Heavy- and light-chain edits at the antibody interface with an FeS cluster biogenesis domain-containing protein

The binder, an antibody Fv, covered a mixed surface of its target: a greasy stretch of neighbouring strands, bordered by acidic residues on one side and a cluster of basic residues on another. The target was the FeS cluster biogenesis domain-containing protein from Thermoactinomyces. All structures and binding effects reported here were computed from models, and none has been tested by experiment.

Target sequence: MEISDLAAGKLHWLLYQEQQSENHPLGVKIVSLTSGCNSPVYALEITETDPACEQENIKGIPFMWQAGEKEWIQGLKIDYDPVRRKFSLTHQHPPRMPDCPIA
Starting design, heavy and light chains: VH: EVQLVESGGGLVQPGGSLRLSCVASGFIFKYTAMNWVRQAPGKGLEWLSYINSDGSSIYYADSVKGRFTISRDNAKNSMYLQMNSLRAEDTAVYYCVRSPDFKRIRVFVAHFDSWGQGTLVTVSS VL: DIVMTQSPLSLPVTPGEPASISCRSSQSLERYDQDLLDWYLQKPGQSPQLLIYLADDRASGVPDRFSGSGSGTDFTLKISRVEAEDVGVYYCMQSLGLLTFGQGTRLEIK

Predicted complex (target, then binder):
């Protein structure tokens, strides 16, 4: 999983803002919003760290995701467009689920 | 393909009850909030009720509070609306609508909202 | 509750001409530098269909003649060249909190 410097800077700022009102450490949870053989759609959630999640620290950001989703997550690239002020999550090499038809 | 399919609409007398169902597919239902929205004939859209991803937060519009009850069953990918004490003003097409769980998901990178085709409820003598 | 106000409520348009619809909210719809404002089109006899999300992002399959702009409390949907299939009622919706909708703008070909 890769993150651009712009996206990392923006996530650090958002984490800093949320941490001001929290007594426990926060991280960035990657949440898959699709199921089955559909193209993956993701959201980012700023929430407390969860020991049941798989975790990876990238550019000082504690990322986490549901256990067993690493194959979907490892190819993600997280970027940020400062003009439009929007994140993007893309796959450089989209993963294939074992039980899905070959396209 | 994201799909939301409503059912349970029909003709009912004033004071009666109906239970609407919404069955979801093509996305992870337990990560999303769900809503009921209705549209009376020739009128605009009216939000009715919201239930967050795990059912811990539930809200109602004043027009239905005390008469309608939203629930969800994440194991069945289903949401429900129990409608009691129905009135003529409740005549409408009822939609289930997927939305972000606004208390959990803080940063969005894709569009989220999806609508079903609707189910008609007619309340008349 | 966040009140959403649309104008105009009725919009007769000659085919090929531009159209513009305004939506104003009673409070800022911005969260984490994103404006949680969507635009829907309800064609006759159909359910609402997403056109624009996050104020200016076009939904998949929506023609590039549709564009969204604005931020905070003031938002605009523009159609650069209206076509016959664009007839219907346009709604803005906010999802910052509990969903609320504008009154709708009925676009008709004159």
């Amino acid at each position: 999983m890769e993150i651009s410097d712009l996206a990392a800077g923006k996530l650090h700022w958002l984490l800093y803002q949320e941490q001001q009102s929290e007594n426990h450490p926060l991280g960035v949870k990657i949440v898959s919003l699709t199921s089955g053989c559909n193209s993956p759609v993701y959201a980012l959630e700023i929430t407390e760290t969860d020991p049941a999640c798989e975790q990876e620290n990238i550019k000082g950001i504690p990322f986490m995701w549901q256990a067993g989703e690493k194959e979907w997550i490892q190819g993600l690239k997280i970027d940020y467009d400062p003009v439009r002020r929007k994140f993007s999550l893309t796959h450089q090499h989209p993963p294939r689920m074992p039980d899905c038809p070959i396209a | 393909e994201v799909q939301l399919v409503e059912s349970g609409g029909g003709l009912v007398q004033p004071g009666g009850s109906l239970r609407l169902s919404c069955v979801a597919s093509g996305f992870i239902f337990k990560y999303t909030a769900m809503n009921w929205v209705r549209q009376a004939p020739g009128k605009g859209l009216e939000w009715l009720s919201y239930i967050n991803s795990d059912g811990s937060s539930i809200y109602y519009a004043d027009s239905v509070k005390g008469r309608f009850t939203i629930s969800r069953d994440n194991a069945k990918n289903s949401m429900y609306l129990q409608m009691n004490s129905l009135r003529a003003e409740d005549t409408a097409v009822y939609y289930c609508v997927r939305s972000p769980d606004f208390k959990r998901i803080r940063v969005f990178v894709a569009h989220f909202d999806s609508w079903g085709q609707g189910t008609l409820v007619t309340v008349s003598s | 509750d966040i009140v959403m106000t649309q104008s105009p409520l009725s919009l007769p348009v000659t085919p090929g001409e531009p159209a513009s619809i305004s939506c104003r909210s009673s409070q800022s719809l911005e969260r984490y530098d994103q404006d949680l404002l969507d635009w829907y089109l309800q064609k006759p006899g159909q359910s609402p269909q997403l056109l624009i999300y996050l104020a200016d992002d076009r939904a998949s399959g929506v023609p590039d003649r549709f564009s969204g702009s604005g931020s905070g409390t003031d938002f605009t949907l523009k159609i650069s060249r209206v076509e016959a299939e664009d007839v219907g009622v346009y709604y803005c919706m906010q999802s910052l909190g509990l969903l609320t909708f504008g009154q709708g703008t009925r676009l008709e070909i004159k």

Residues are numbered sequentially along each chain as shown. In the starting model, the third heavy-chain loop (CDR-H3) lay over the strands, with V107 against target L44 and F87, V109 against F87 and L89, and F112 against L33. The first heavy-chain loop (CDR-H1) lay near target S32 and S35. On the light chain, acidic residues E30, D33, D35, D56 and D57 formed salt bridges with target K10, R84, R85 and K86. Each step below edited the incumbent, meaning the best design so far by predicted binding.

1. In the event of heavy-chain R106Y, affinity for the target was predicted to increase greatly, and the edited design became the incumbent. This CDR-H3 arginine had only grazed target L44, E45 and I46, whereas Y106 packed against A43 and E45. Neighbouring V107 gained packing on L14, and F108 gained packing and a backbone pairing with L44. V109 lost its packing on F87 and L89, and light-chain D35 lost its salt bridge with R85. The aromatic ring probably offered a better contact surface than the flexible, charged chain.

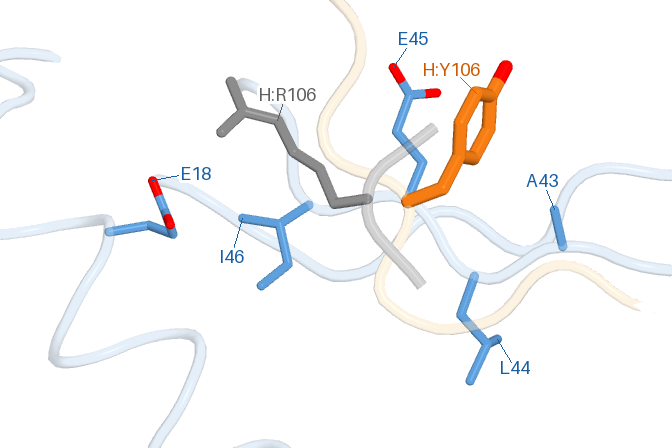
Close-up of heavy-chain R106Y with target E18, A43, L44, E45 and I46; the old side chain is gray, the new one orange and the target residues blue. These views use one predicted model apiece and draw its polar contacts as dashes; the discussion ignores those that don't recur across predictions.

2. Change: heavy-chain Y106R with heavy-chain V109I. Predicted effect on the binder's hold on the target: looser, so the incumbent stayed. R106 formed a salt bridge with target E45 but gave up the packing on A43. I109 packed on L33 and A43, which V109 had only brushed. Heavy-chain R98 lost its side-chain hydrogen bond to the backbone of L33. The new charge pair apparently did not repay what was lost, though the two edits could not be separated here.

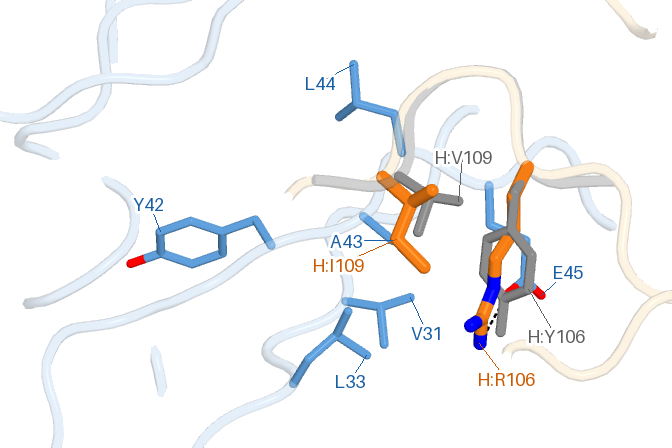
Close-up of heavy-chain Y106R and V109I with target V31, L33, Y42, A43, L44 and E45.

3. When heavy-chain I105V and Y106F were introduced together into the incumbent, predicted binding to the target was weakened, and neither edit was kept. The listed contacts did not explain this. V105 still packed on target E18 and I46 and kept its backbone pairing with I46, while F106 still packed on A43 and E45. The pair removed a little bulk at 105 and a hydroxyl at 106, and either loss might have mattered.

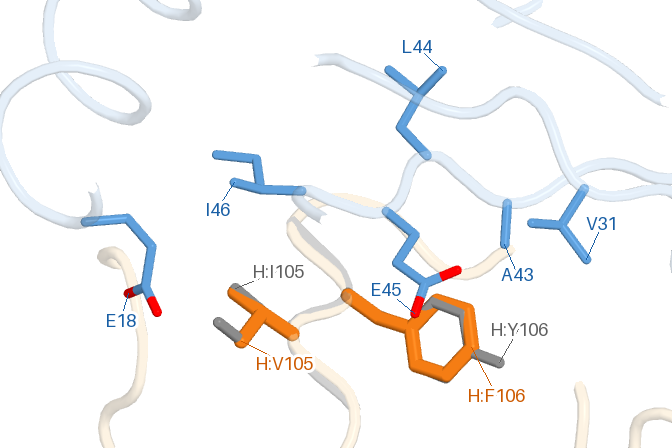
Close-up of heavy-chain I105V and Y106F with target E18, V31, A43, L44, E45 and I46.

4. Once the heavy-chain Y106H variant was considered, binding was expected to decrease greatly relative to the incumbent, which was retained. H106 still packed on target E45 but no longer on A43. Histidine has a smaller, more polar ring than tyrosine, which probably suited the spot beside the alanine less well.

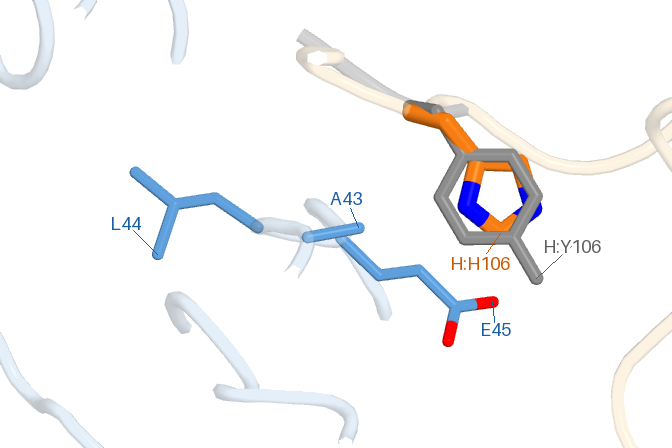
Close-up of heavy-chain Y106H with target A43, L44 and E45.

5. Heavy-chain Y106F combined with light-chain D56Y was predicted to be unfavorable for binding, and the incumbent stood. F106 kept the packing on target A43 and E45. In the second light-chain loop (CDR-L2), D56 had formed salt bridges with R84 and K86, while Y56 merely grazed K86. Heavy-chain R104 also came close to K29, a residue of like charge. Losing an acid opposite two basic residues is a likely contributor, but the share of each edit remained unknown.

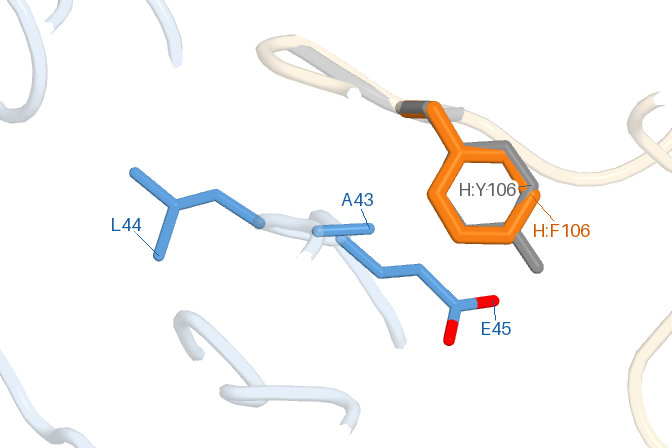
Close-up of heavy-chain Y106F with target A43, L44 and E45.

6. For light-chain D56F, the model expected binding to fall, and the edit was dropped. D56 had bridged target R84 and K86; F56 made no lasting contact with the target. The backbone hydrogen bond from light-chain L54 to K86 disappeared as well. With this edit on its own, the likely reason is plain: an uncharged ring cannot replace an acid's attraction to two basic side chains.

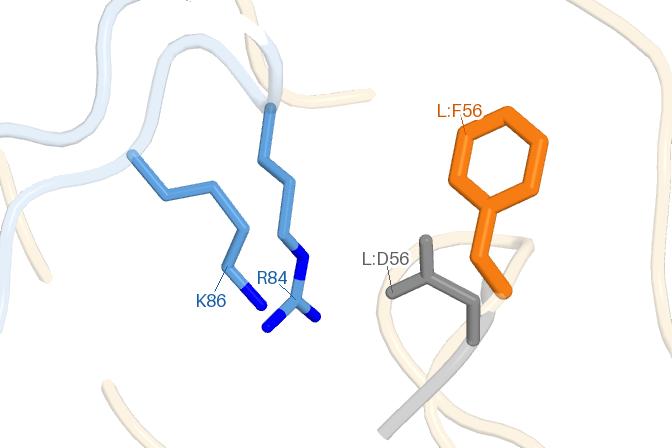
Close-up of light-chain D56F with target R84 and K86.

7. In the event of heavy-chain I105L, affinity for the target was predicted to decrease, leaving the incumbent in place. L105 kept its predecessor's contacts, namely packing on target E18 and I46 and the backbone pairing with I46. The one recorded loss was elsewhere, where heavy-chain R98 gave up its hydrogen bond to the backbone of L33. Leucine is the same size as isoleucine but differently branched, so a poorer fit is possible, although the contacts at 105 did not show one.

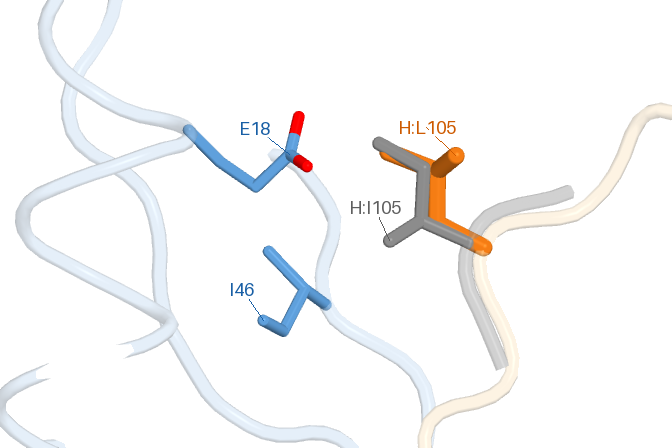
Close-up of heavy-chain I105L with target E18 and I46.

8. Change: heavy-chain V109I. Predicted effect on the binder's hold on the target: tighter, and the design carrying it became the incumbent. V109 had only skimmed target L33, Y42 and A43, while I109 packed on L33 and A43. The extra carbon probably filled greasy space more fully. Since this edit was favorable alone, the decline in step 2 more likely came from Y106R.

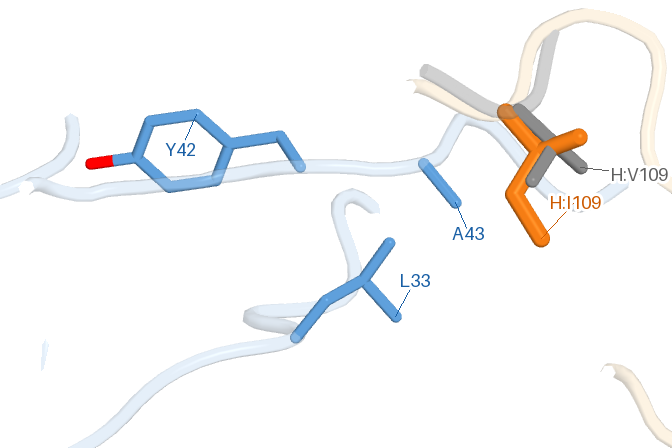
Close-up of heavy-chain V109I with target L33, Y42 and A43.

9. When heavy-chain Y106I was introduced into the incumbent, predicted binding to the target was greatly weakened, and the edit was rejected. I106 packed on target E45 but lost A43, the same contact that disappeared with histidine. Isoleucine is greasy but has no aromatic ring, so hydrophobic character alone was probably not enough at this position.

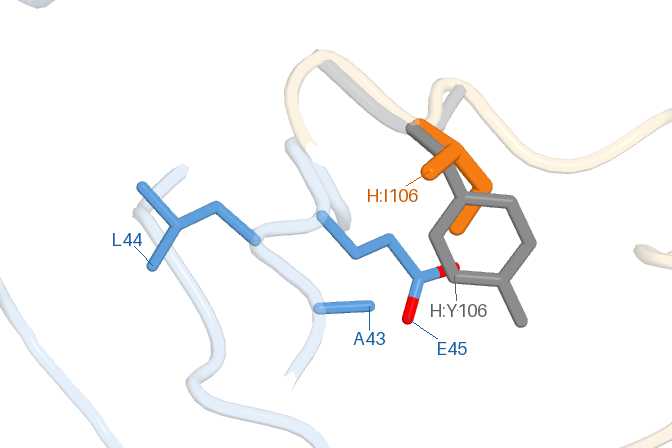
Close-up of heavy-chain Y106I with target A43, L44 and E45.

10. Once the variant with heavy-chain A110L and F112G was considered, binding was expected to decrease greatly relative to the incumbent, which carried on unchanged. A110 had paired backbone to backbone with target Y42; L110 lost that pairing and only brushed V41 and Y42. F112 had packed on L33, and G112 touched nothing steadily. Heavy-chain G26 and F27 lost backbone hydrogen bonds with S35, and R98 lost its bond to the backbone of L33. Light-chain D33 gained packing on K10. Glycine has no side chain to cover L33, a probable part of the cost, but the edits were not tested apart.

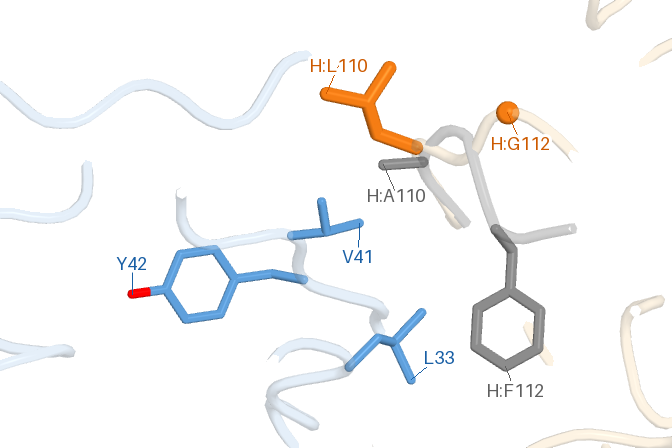
Close-up of heavy-chain A110L and F112G with target L33, V41 and Y42.

11. Heavy-chain F108I together with light-chain D57Y was predicted to be strongly unfavorable for binding, and the incumbent was kept. I108 held its backbone pairing with target L44 and its packing on L44, F87 and L89, but lost Y42. D57 had formed salt bridges with R84 and K86, whereas Y57 only packed on K86. Heavy-chain I109 lost its packing on L33 and A43, and A110 its backbone pairing with Y42. Reduced bulk and lost charge may both have contributed, in proportions that cannot be assigned.

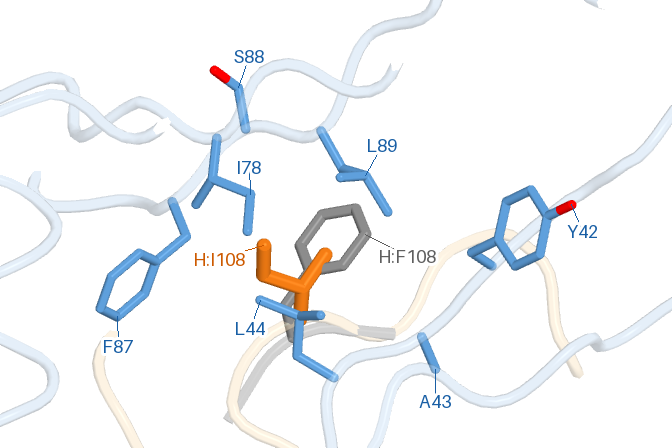
Close-up of heavy-chain F108I with target Y42, A43, L44, I78, F87, S88 and L89.

12. For heavy-chain F112Y, the model expected binding to hold at about the same level, so the incumbent was not replaced. Y112 packed on target L33 just as F112 had. Light-chain D33 lost its packing on R85. The two side chains share an aromatic ring, which probably explains why the added hydroxyl made little difference.

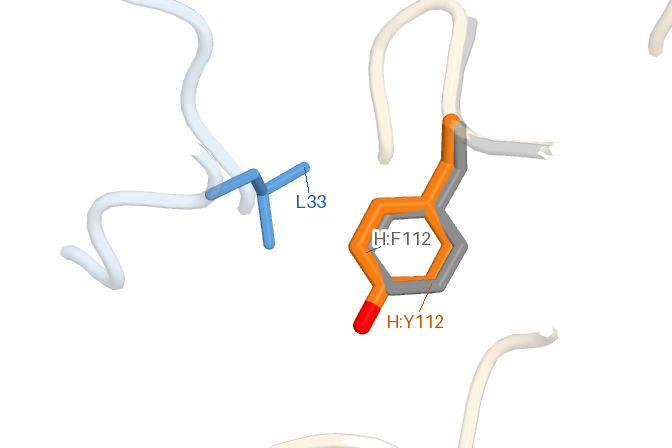
Close-up of heavy-chain F112Y with target L33.

13. In the event of heavy-chain F108Y with light-chain E30M, affinity for the target was predicted to stay about level, and the incumbent remained. Y108 kept all of F108's contacts, including the backbone pairing with target L44, and added packing on A43. In the first light-chain loop (CDR-L1), E30 had a salt bridge with R85, which M30 only grazed. Heavy-chain R98 lost its hydrogen bond to the backbone of L33. A gain at one site may have offset a loss at the other, but the combined result cannot show it.

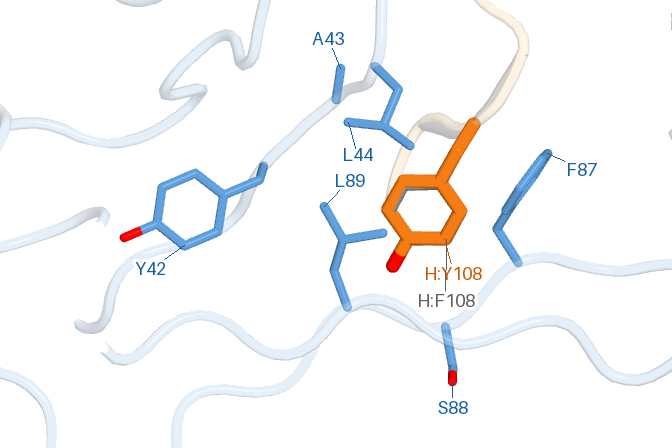
Close-up of heavy-chain F108Y with target Y42, A43, L44, F87, S88 and L89.

14. Change: heavy-chain Y31R. Predicted effect on the binder's hold on the target: neither clearly tighter nor looser, so the edit was not carried forward. Y31 had packed on target V31 and hydrogen-bonded to Q66. R31 instead formed a salt bridge with E69 and a side-chain hydrogen bond to the backbone of S32. Heavy-chain I28 gained packing on L33 and T34, while G26 lost its backbone pairing with S35 and R98 its bond to the backbone of L33. New polar contacts probably balanced the old ones.

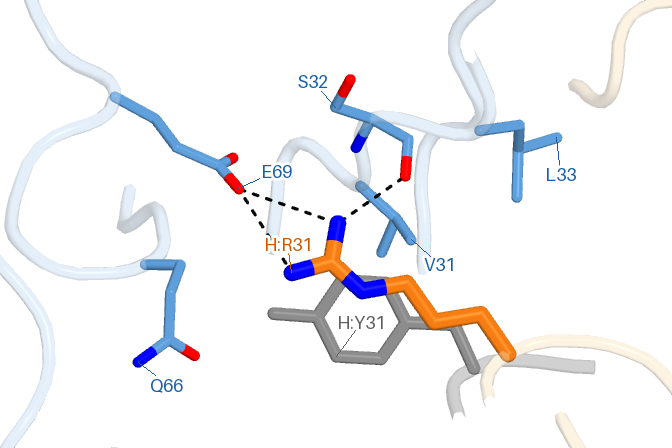
Close-up of heavy-chain Y31R with target V31, S32, L33, Q66 and E69.

15. When heavy-chain I109A was introduced into the incumbent, predicted binding to the target was weakened, and I109 was retained. The isoleucine had packed on target L33 and A43; A109 merely skimmed Y42 and A43. The small alanine probably left too little greasy surface, in line with the benefit predicted for added bulk in step 8.

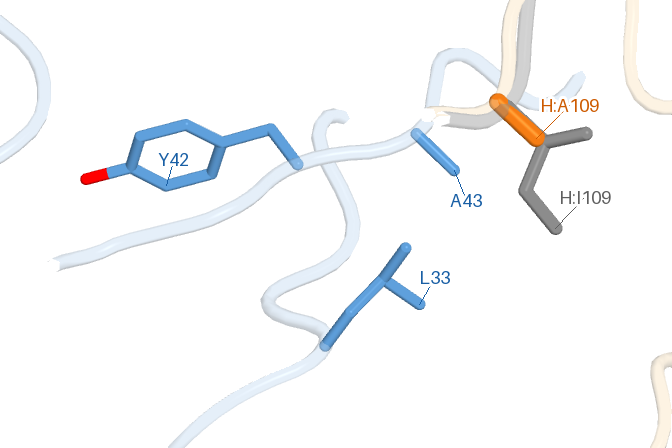
Close-up of heavy-chain I109A with target L33, Y42 and A43.

16. Once the variant with heavy-chain I28F and I105R was considered, binding was expected to increase relative to the incumbent, and both edits were carried forward. I28 had only grazed the target, whereas F28 packed on S32, T34 and S35. R105 kept the packing on E18 and I46 and the backbone pairing with I46, then added salt bridges with E18 and E22 and a side-chain hydrogen bond to the backbone of I46. F108 lost its packing on Y42. A positive charge near two acids is a plausible source of the gain, but the larger ring at 28 may have shared in it.

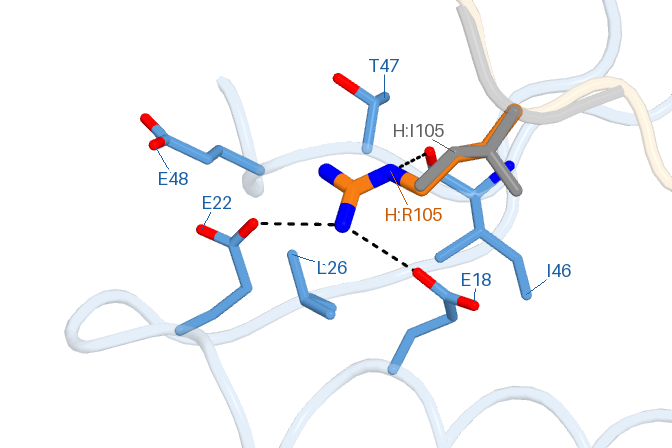
Close-up of heavy-chain I105R with target E18, E22, L26, I46, T47 and E48.

The design from step 16 was the overall best, predicted to bind far better than the starting design. It differed from the start by heavy-chain I28F, I105R, R106Y and V109I.

Final design, heavy and light chains: VH: EVQLVESGGGLVQPGGSLRLSCVASGFFFKYTAMNWVRQAPGKGLEWLSYINSDGSSIYYADSVKGRFTISRDNAKNSMYLQMNSLRAEDTAVYYCVRSPDFKRRYVFIAHFDSWGQGTLVTVSS VL: DIVMTQSPLSLPVTPGEPASISCRSSQSLERYDQDLLDWYLQKPGQSPQLLIYLADDRASGVPDRFSGSGSGTDFTLKISRVEAEDVGVYYCMQSLGLLTFGQGTRLEIK

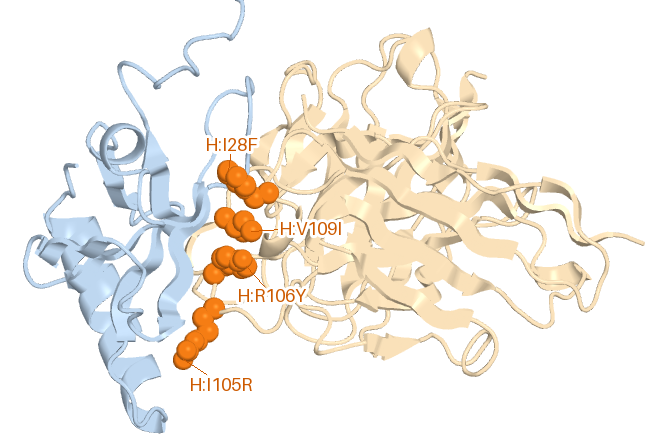
The whole final complex, with the target pale blue, the binder pale orange and the side chains that differ from the start shown as orange spheres.

Taken together, the predictions favored a heavy-chain CDR-H3 that covers the target's strands with well-chosen bulk. Position 106 favored tyrosine beside target A43 and E45. Arginine, histidine and isoleucine all lost the A43 packing and appeared worse, and phenylalanine was tried only in combinations that fell. Position 109 favored isoleucine over valine, and alanine was too small. Positions 108 and 112 appeared to need large aromatic side chains: tyrosine was tolerated at both, though at 108 only alongside another edit, while isoleucine at 108 and glycine at 112 appeared only in pairs that fared far worse.

Near target E18 and E22, arginine at heavy-chain 105 looked promising, with phenylalanine at 28 as its untested partner in credit. Leucine at 105 was unfavorable, and valine was seen only in a losing pair. Position 31 accepted tyrosine or arginine.

The basic patch of R84, R85 and K86 called for acids on the light chain. D56 had the clearest support, and D57 probably matters too, though it was changed only together with F108. E30 seemed more dispensable, subject to the same doubt. The predictions therefore advise against trading these aspartates for uncharged rings, shrinking the greasy contacts of CDR-H3, or assuming that a new salt bridge, such as R106 with E45, will repay lost packing.